Interviewer: The target is thymidylate synthase from Flavobacteriaceae.

Target sequence: MKKSYNTPYGLMECYENYLVFHLASDGVTGEASKEILSFAMKHYVNRKYVFIASRKFASPISPSAYKAINPKYMVGLAIVSESDAVKKEAYNEQGLFNGAFSYFKTIAEAEDWANTVVRKS

Starting binder: DRRRKRIYKEQLKEQLQQFLEKFRKEGGSDFDYDKFLKLLEDADNADEFEEFLKRFEKAIKDMPEHFKKYHKNLKKNIKVLKALDQ

This is the structural model for those sequences.
Amino acid sequence: MKKSYNTPYGLMECYENYLVFHLASDGVTGEASKEILSFAMKHYVNRKYVFIASRKFASPISPSAYKAINPKYMVGLAIVSESDAVKKEAYNEQGLFNGAFSYFKTIAEAEDWANTVVRKS
Amino acid sequence: DRRRKRIYKEQLKEQLQQFLEKFRKEGGSDFDYDKFLKLLEDADNADEFEEFLKRFEKAIKDMPEHFKKYHKNLKKNIKVLKALDQ
Repeated sequence: MKKSYNTPYGLMECYENYLVFHLASDGVTGEASKEILSFAMKHYVNRKYVFIASRKFASPISPSAYKAINPKYMVGLAIVSESDAVKKEAYNEQGLFNGAFSYFKTIAEAEDWANTVVRKS
Repeated sequence: DRRRKRIYKEQLKEQLQQFLEKFRKEGGSDFDYDKFLKLLEDADNADEFEEFLKRFEKAIKDMPEHFKKYHKNLKKNIKVLKALDQ
């Protein structure tokens, strides 16, 4: 782990090729998502990375949050949860992300996937 | 390795099944769901998933933009699966 950020919306743990964001609460707004992404963009300046979102809640993320993503650098998005409700919501949002997207039950699986995504992109 | 490849393959196949089901509900009466379901059930590697998506591309030609983005997203996921074969 290279650096951690305590944001109002959760803990962001940044690694070489990916970050793990532990979402603290339900109902992430478009404004919240833009703020979260600003931490990621500051850490991964002009570098490709994967965003791994560890989610306990199935609430939809605003479509406007996806518009703020630069897919040249944020090349993958992984959703991590044990919850089938979260999985269904992730698949409903999959078409909003312009990059590699997947769902995993564990952070370790998402980390392995993230390294493959960055290497290939 | 074989375990990561199996995990990625299973997740991708599930994503394709969810995409197909969503399209079935929204794709109209001319959509041959049973044909595409059989094609997907028989698919077991990245090349076969890619062939499924190519055939499905014609069916989504007139669908809303989010289906086109979904299709494009799935193509990128197939590239990730292919990377494990190298």

Designer: All structures and outcomes here come from computation, and none is measured in an assay.

Interviewer: If we make K69E+K72S+N77Y in the binder, do we lose predicted affinity?

Designer: Yes, it falls, and no reliable complex emerges. K69 and K72 only graze the target, whereas N77 hydrogen-bonds to the backbone of target F101. Tyrosine may be too bulky there, but this trial cannot single it out.

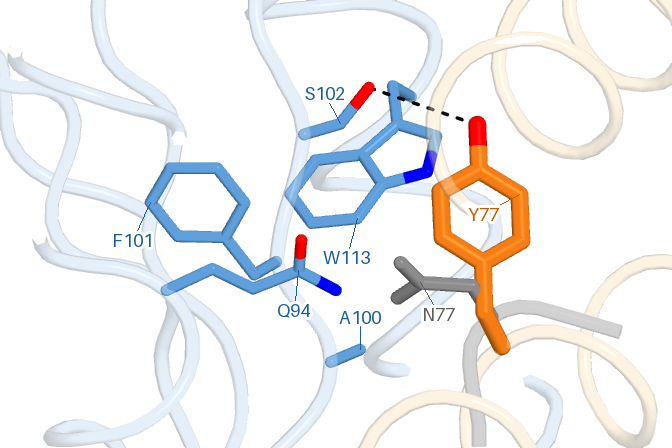
N77Y near target F101 and W113, with the old side chain gray, the new one orange and target residues blue. In every panel, a dashed line is a polar contact in that particular model; the description keeps to bonds found in a majority of the models.

Interviewer: Is the Q15R variant predicted to bind less well than the running best?

Designer: No, just as well. Arginine preserves glutamine's hydrogen bonds to target Q94 and the F101 backbone. Neighboring contacts come and go, and we keep Q15.

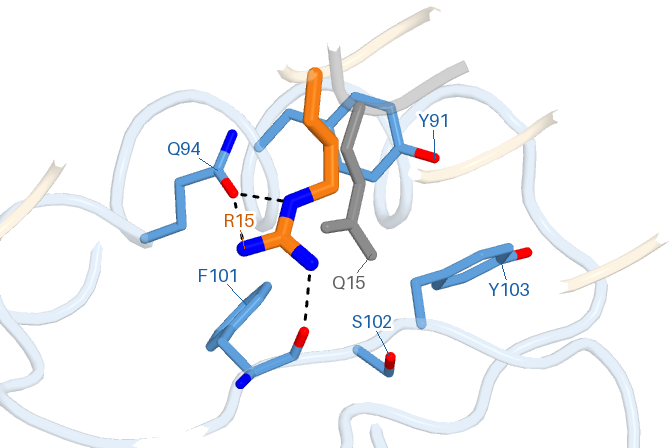
Q15R beside target Y91, Q94 and F101.

Interviewer: Would E14D+Y70R+Q86Y hold the target more firmly?

Designer: No, about as firmly in the prediction, so we pass on it. The shorter aspartate still forms a salt bridge with target K87. Position 70 gives up its packing on target Q94 and G95, and position 86 hardly participates either way.

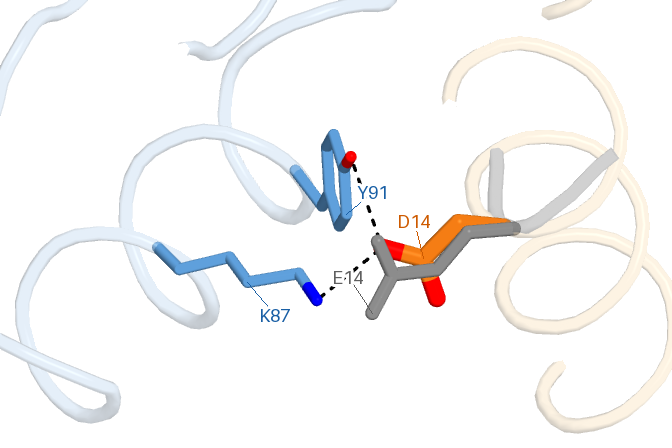
E14D beside target K87 and Y91.

Interviewer: I'm worried D1S+K9A+Y70I+K75M might wreck binding. Should I be?

Designer: No, it seems to leave predicted binding alone. Binder positions 1, 9 and 75 make no lasting contact, and isoleucine covers target Q94 and G95 as tyrosine does. The starting design stays.

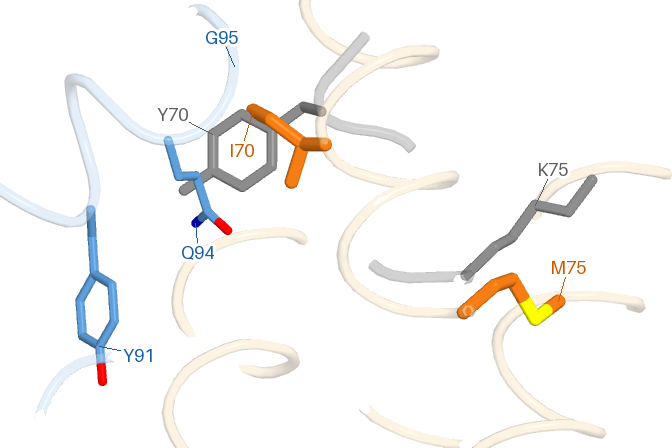
Y70I and K75M, with target Y91, Q94 and G95.

Interviewer: Does Q11E+K76E+N77Y+L84R cost us affinity?

Designer: Yes, predicted affinity falls, with no dependable binding pose. Originally, Q11 contacts target Y91 and Y103, K76 rests on G99, and L84 brushes T116. N77Y recurs from the first trial, making it a suspect, though it is never isolated.

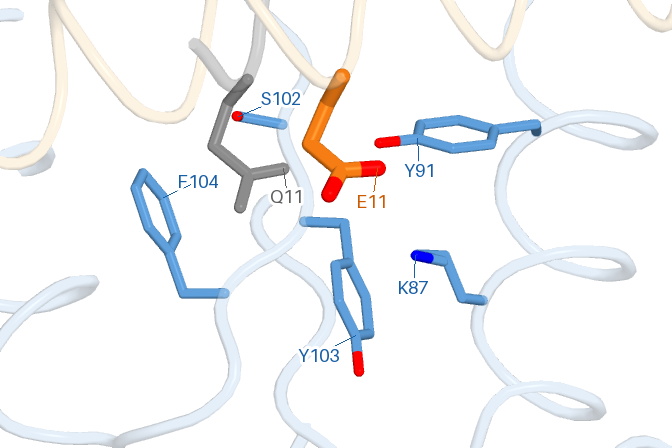
Q11E near target K87, Y91 and Y103, with the variant laid onto the earlier design's pose.

Interviewer: Does the K22R variant bind less well?

Designer: No, it is predicted to bind just as well, and we keep lysine. Both positive side chains only skim the target near N92, so this edge position probably contributes little.

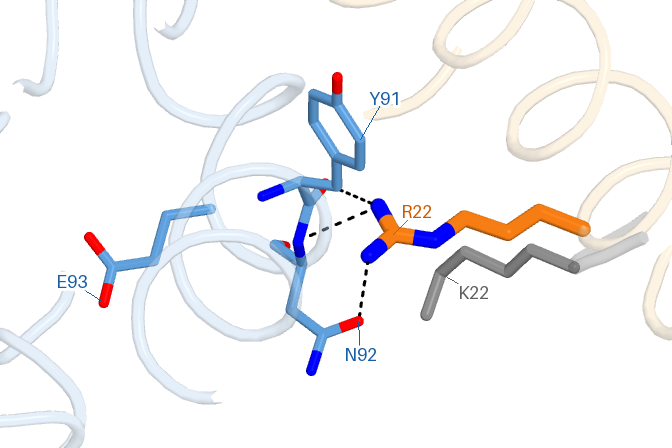
K22R near target Y91 and N92.

Interviewer: Would E14K give a firmer hold?

Designer: No, a weaker one is predicted, and the placement becomes uncertain. E14 pairs with target K87 and hydrogen-bonds to Y91. Lysine puts positive charge opposite positive charge, so repulsion is a likely cause.

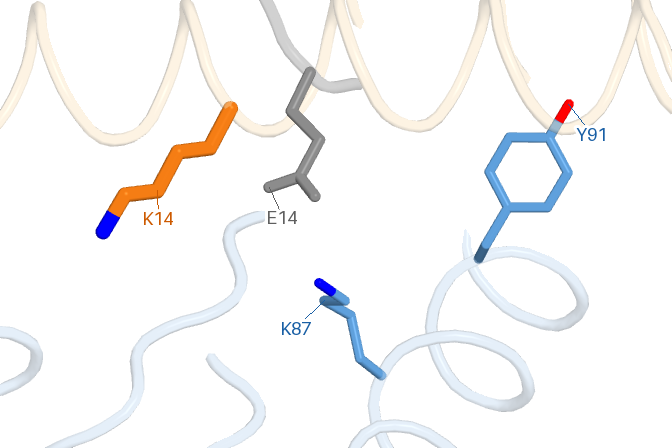
E14K beside target K87 and Y91.

Interviewer: Should I worry about Q18Y?

Designer: No, it should enhance predicted binding, and it becomes the running best. Both residues lie against target Y91, while binder K76 gains a hydrogen bond to target N98. Those contacts don't clearly explain the gain.

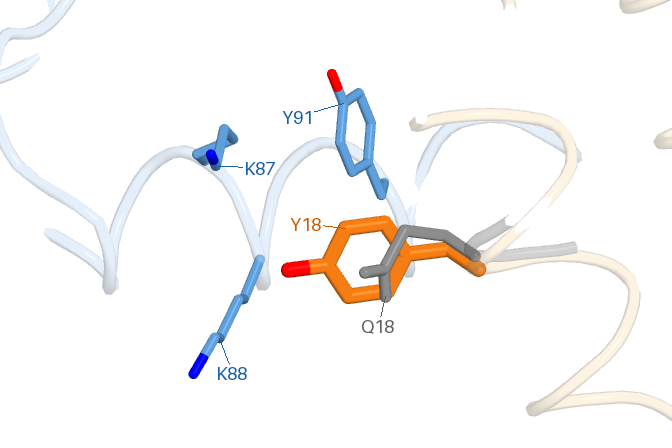
Q18Y near target K87, K88 and Y91.

Interviewer: If we add R4E+Q15H+V80I, do we lose affinity?

Designer: Yes, predicted affinity drops. Position 4 trades a salt bridge with target D112 for a like-charge encounter. Histidine loses Q15's hydrogen bonds to target Q94 and F101, and isoleucine loses V80's packing on W113 and V117. Any of these could contribute.

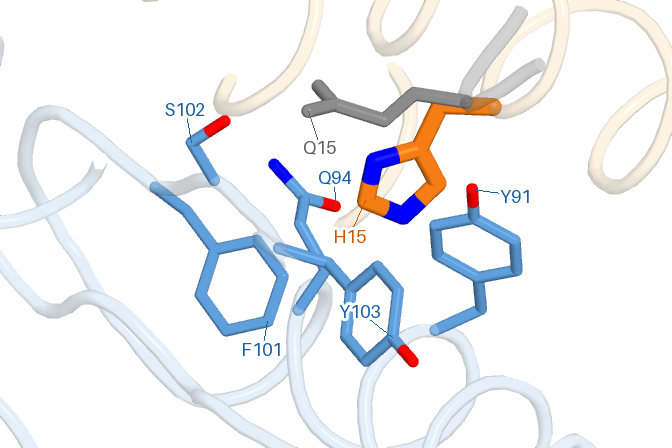
Q15H beside target Y91, Q94 and F101.

Interviewer: Does Q11E alone bind less well than the running best?

Designer: No, it is predicted to bind better, and we carry it forward. Glutamate keeps the hydrogen bond to target Y91, now packs against that ring too, and adds a hydrogen bond to the Y103 backbone, which may explain the gain. Its earlier appearance in a losing group concealed a useful substitution.

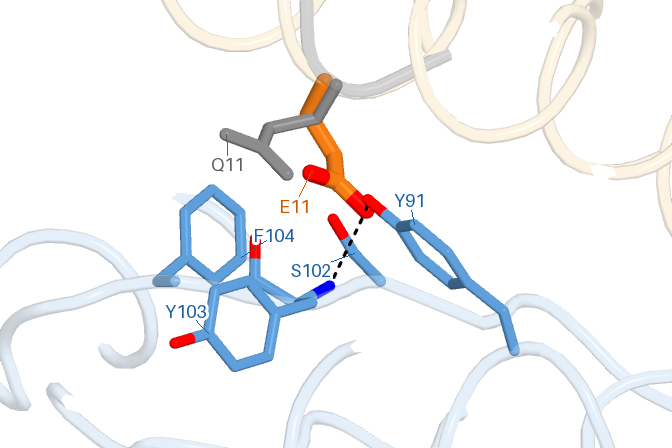
Q11E beside target Y91 and Y103.

Interviewer: Would R4N+E14M+Q15N+K72R tighten the grip?

Designer: No, the predicted grip is far weaker. Positions 4 and 14 lose their salt bridges to target D112 and K87, and the shorter N15 no longer reaches the F101 backbone. Position 72 stays marginal. The losses may add up, but we can't apportion them.

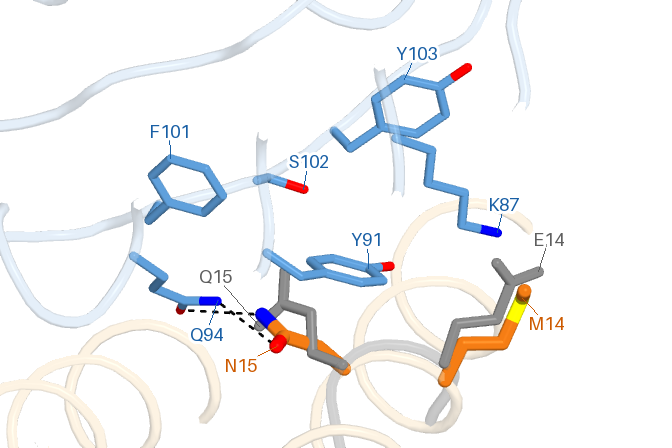
Q15N and E14M near target K87, Y91, Q94 and F101.

Interviewer: Might N73Q damage binding?

Designer: No, predicted binding hardly moves, so we keep N73 for now. The longer amide still hydrogen-bonds to target Q94 and the G99 backbone, and it gains packing on F101 while losing a bond to the F97 backbone.

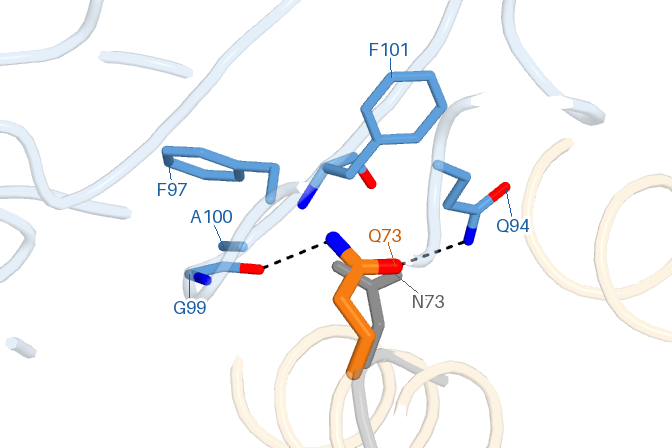
N73Q among target Q94, F97, G99 and F101.

Interviewer: If we make R4Q+Y70I+N73Q, does affinity suffer?

Designer: No, we gain predicted affinity, and this becomes the running best. Q73 now hydrogen-bonds to the target backbone at G95, F97 and G99. I70 still packs on target Q94 without tyrosine's hydrogen bonds, and Q4 touches D112 without the salt bridge. An amide suits that loop's exposed backbone, but N73Q alone is neutral, so the credit belongs to the combination.

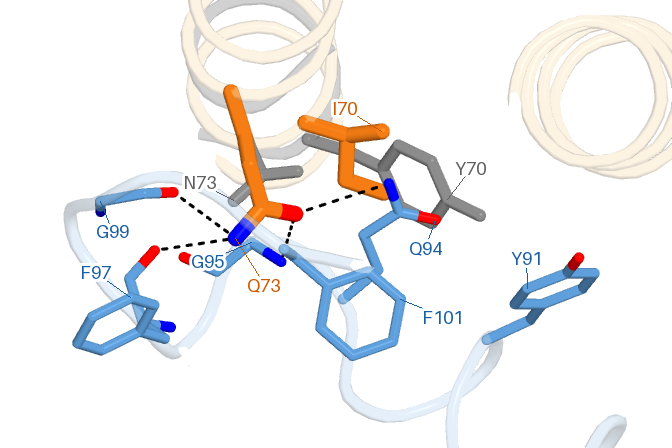
N73Q and Y70I near target Q94, G95, F97 and G99.

Interviewer: Does the Y18N variant bind less well?

Designer: No, about equally in the prediction. Asparagine drops the hydrogen bond to target N92 but still meets Y91, which binder E14 now also packs against. We keep Y18, though its ring appears dispensable here.

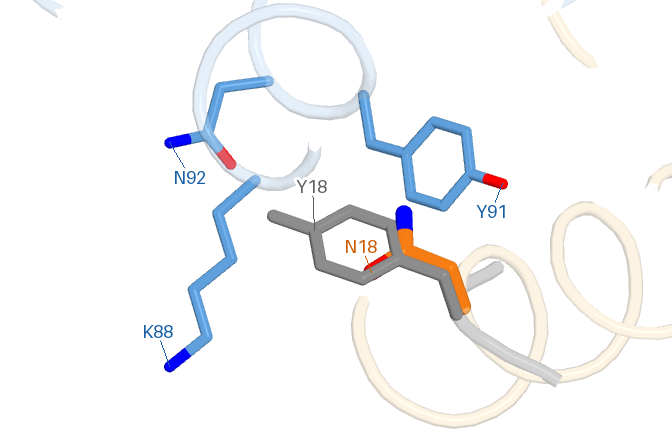
Y18N beside target Y91 and N92.

Interviewer: Would Q15I+K69L+K72H+Q73A hold on more firmly?

Designer: No, far less firmly by prediction, with no trustworthy pose. K69 rests on target G95, and K72 is peripheral. Isoleucine and alanine cannot supply the side-chain hydrogen bonds that Q15 and Q73 make to target Q94 and nearby backbone, a plausible cause that this group doesn't isolate.

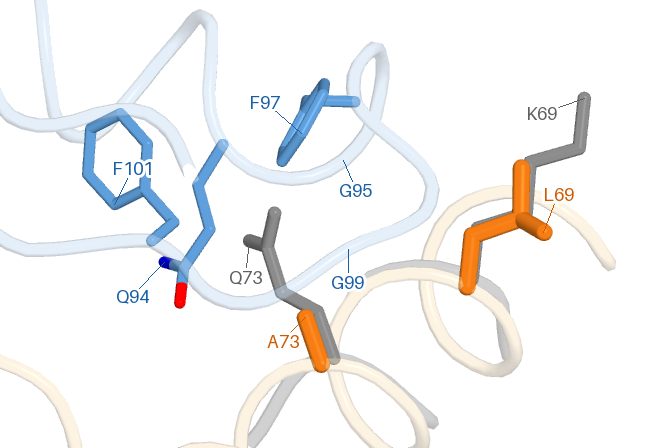
Q73A and K69L near target Q94, G95, F97 and G99.

Interviewer: Should Q4S+Y8F+E14Y+K69I worry me?

Designer: No, it should improve predicted binding, and we adopt the whole set. S4 barely reaches target D112, F8 retains packing on F104 and W113, and I69 replaces lysine against G95. Y14 lies against target K87 and Y91, while binder E11 takes over the K87 salt bridge. That handover may make E14's charge unnecessary, though no substitution earns separate credit.

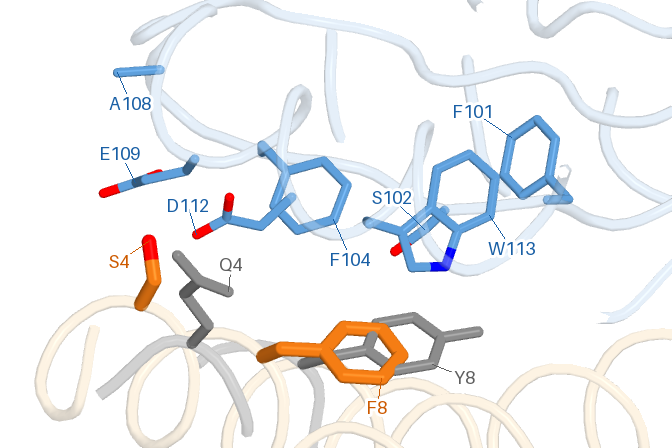
Y8F and Q4S near target F104, D112 and W113.

Interviewer: Do we lose affinity with E65L?

Designer: No, predicted affinity is kept. Neither side chain has a stable contact with the target, which probably explains the indifference. E65 stays.

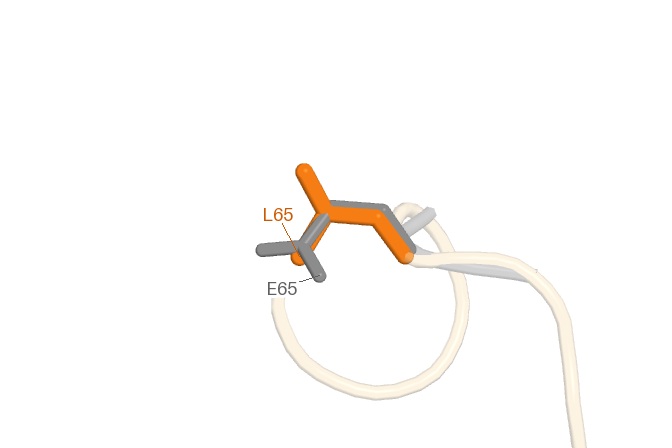
E65L, with no target residue close enough to be drawn.

Interviewer: Does the E11P variant bind less well than the running best?

Designer: Yes, it is predicted to bind far less well, and no credible complex forms. E11 engages target K87, Y91 and Y103. Proline can make neither its salt bridge nor its hydrogen bond, and may also distort the binder's first helix.

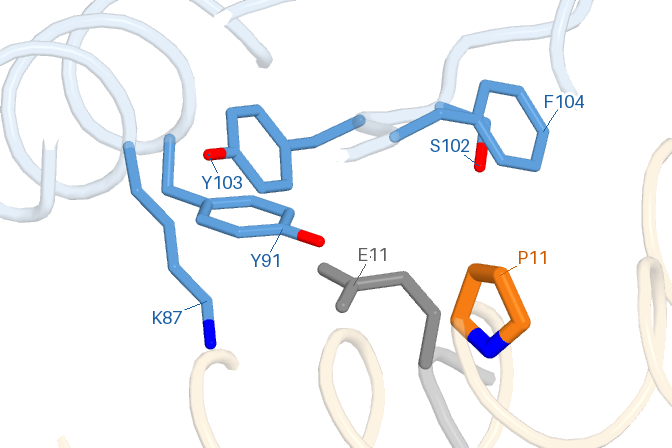
E11P near target K87, Y91 and Y103.

Interviewer: Which design is best overall?

Designer: The one carrying R4S+Y8F+Q11E+E14Y+Q18Y+K69I+Y70I+N73Q. It has a confidently modelled interface and is predicted to bind far better than the start.

Final binder: DRRSKRIFKEELKYQLQYFLEKFRKEGGSDFDYDKFLKLLEDADNADEFEEFLKRFEKAIKDMPEHFKIIHKQLKKNIKVLKALDQ

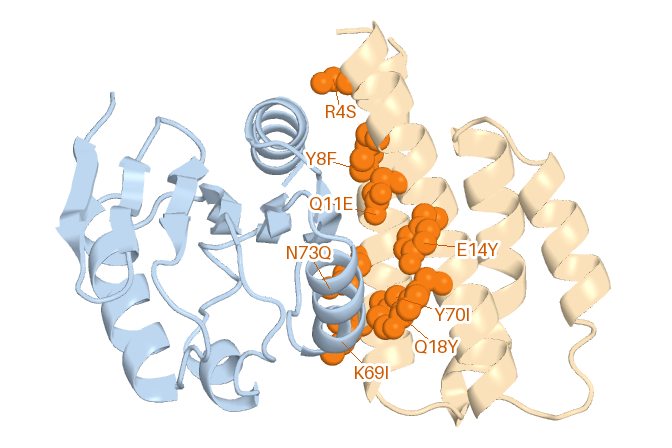
The final complex, with the target pale blue, the binder pale orange and side chains that differ from the start as orange spheres.

Interviewer: What does this target want from a binder?

Designer: From the first helix, the predictions favor glutamate at 11, facing target K87, Y91 and Y103, and a long hydrogen-bonding side chain at 15. Target Y91 accommodates tyrosines at binder positions 14 and 18, while F104 and W113 suit an aromatic ring at 8.

From the fourth helix, they favor amides at 73 and 77 for the target backbone from F97 to F101. Compact hydrophobic residues fit at 69 and 70, near target Q94 and G95, and at 80, against W113 and V117.

They disfavor proline at 11 and lysine at 14. On weaker evidence from grouped substitutions, avoid tyrosine at 77, negative charge at 4, and stripping the hydrogen-bonding groups from 15 and 73.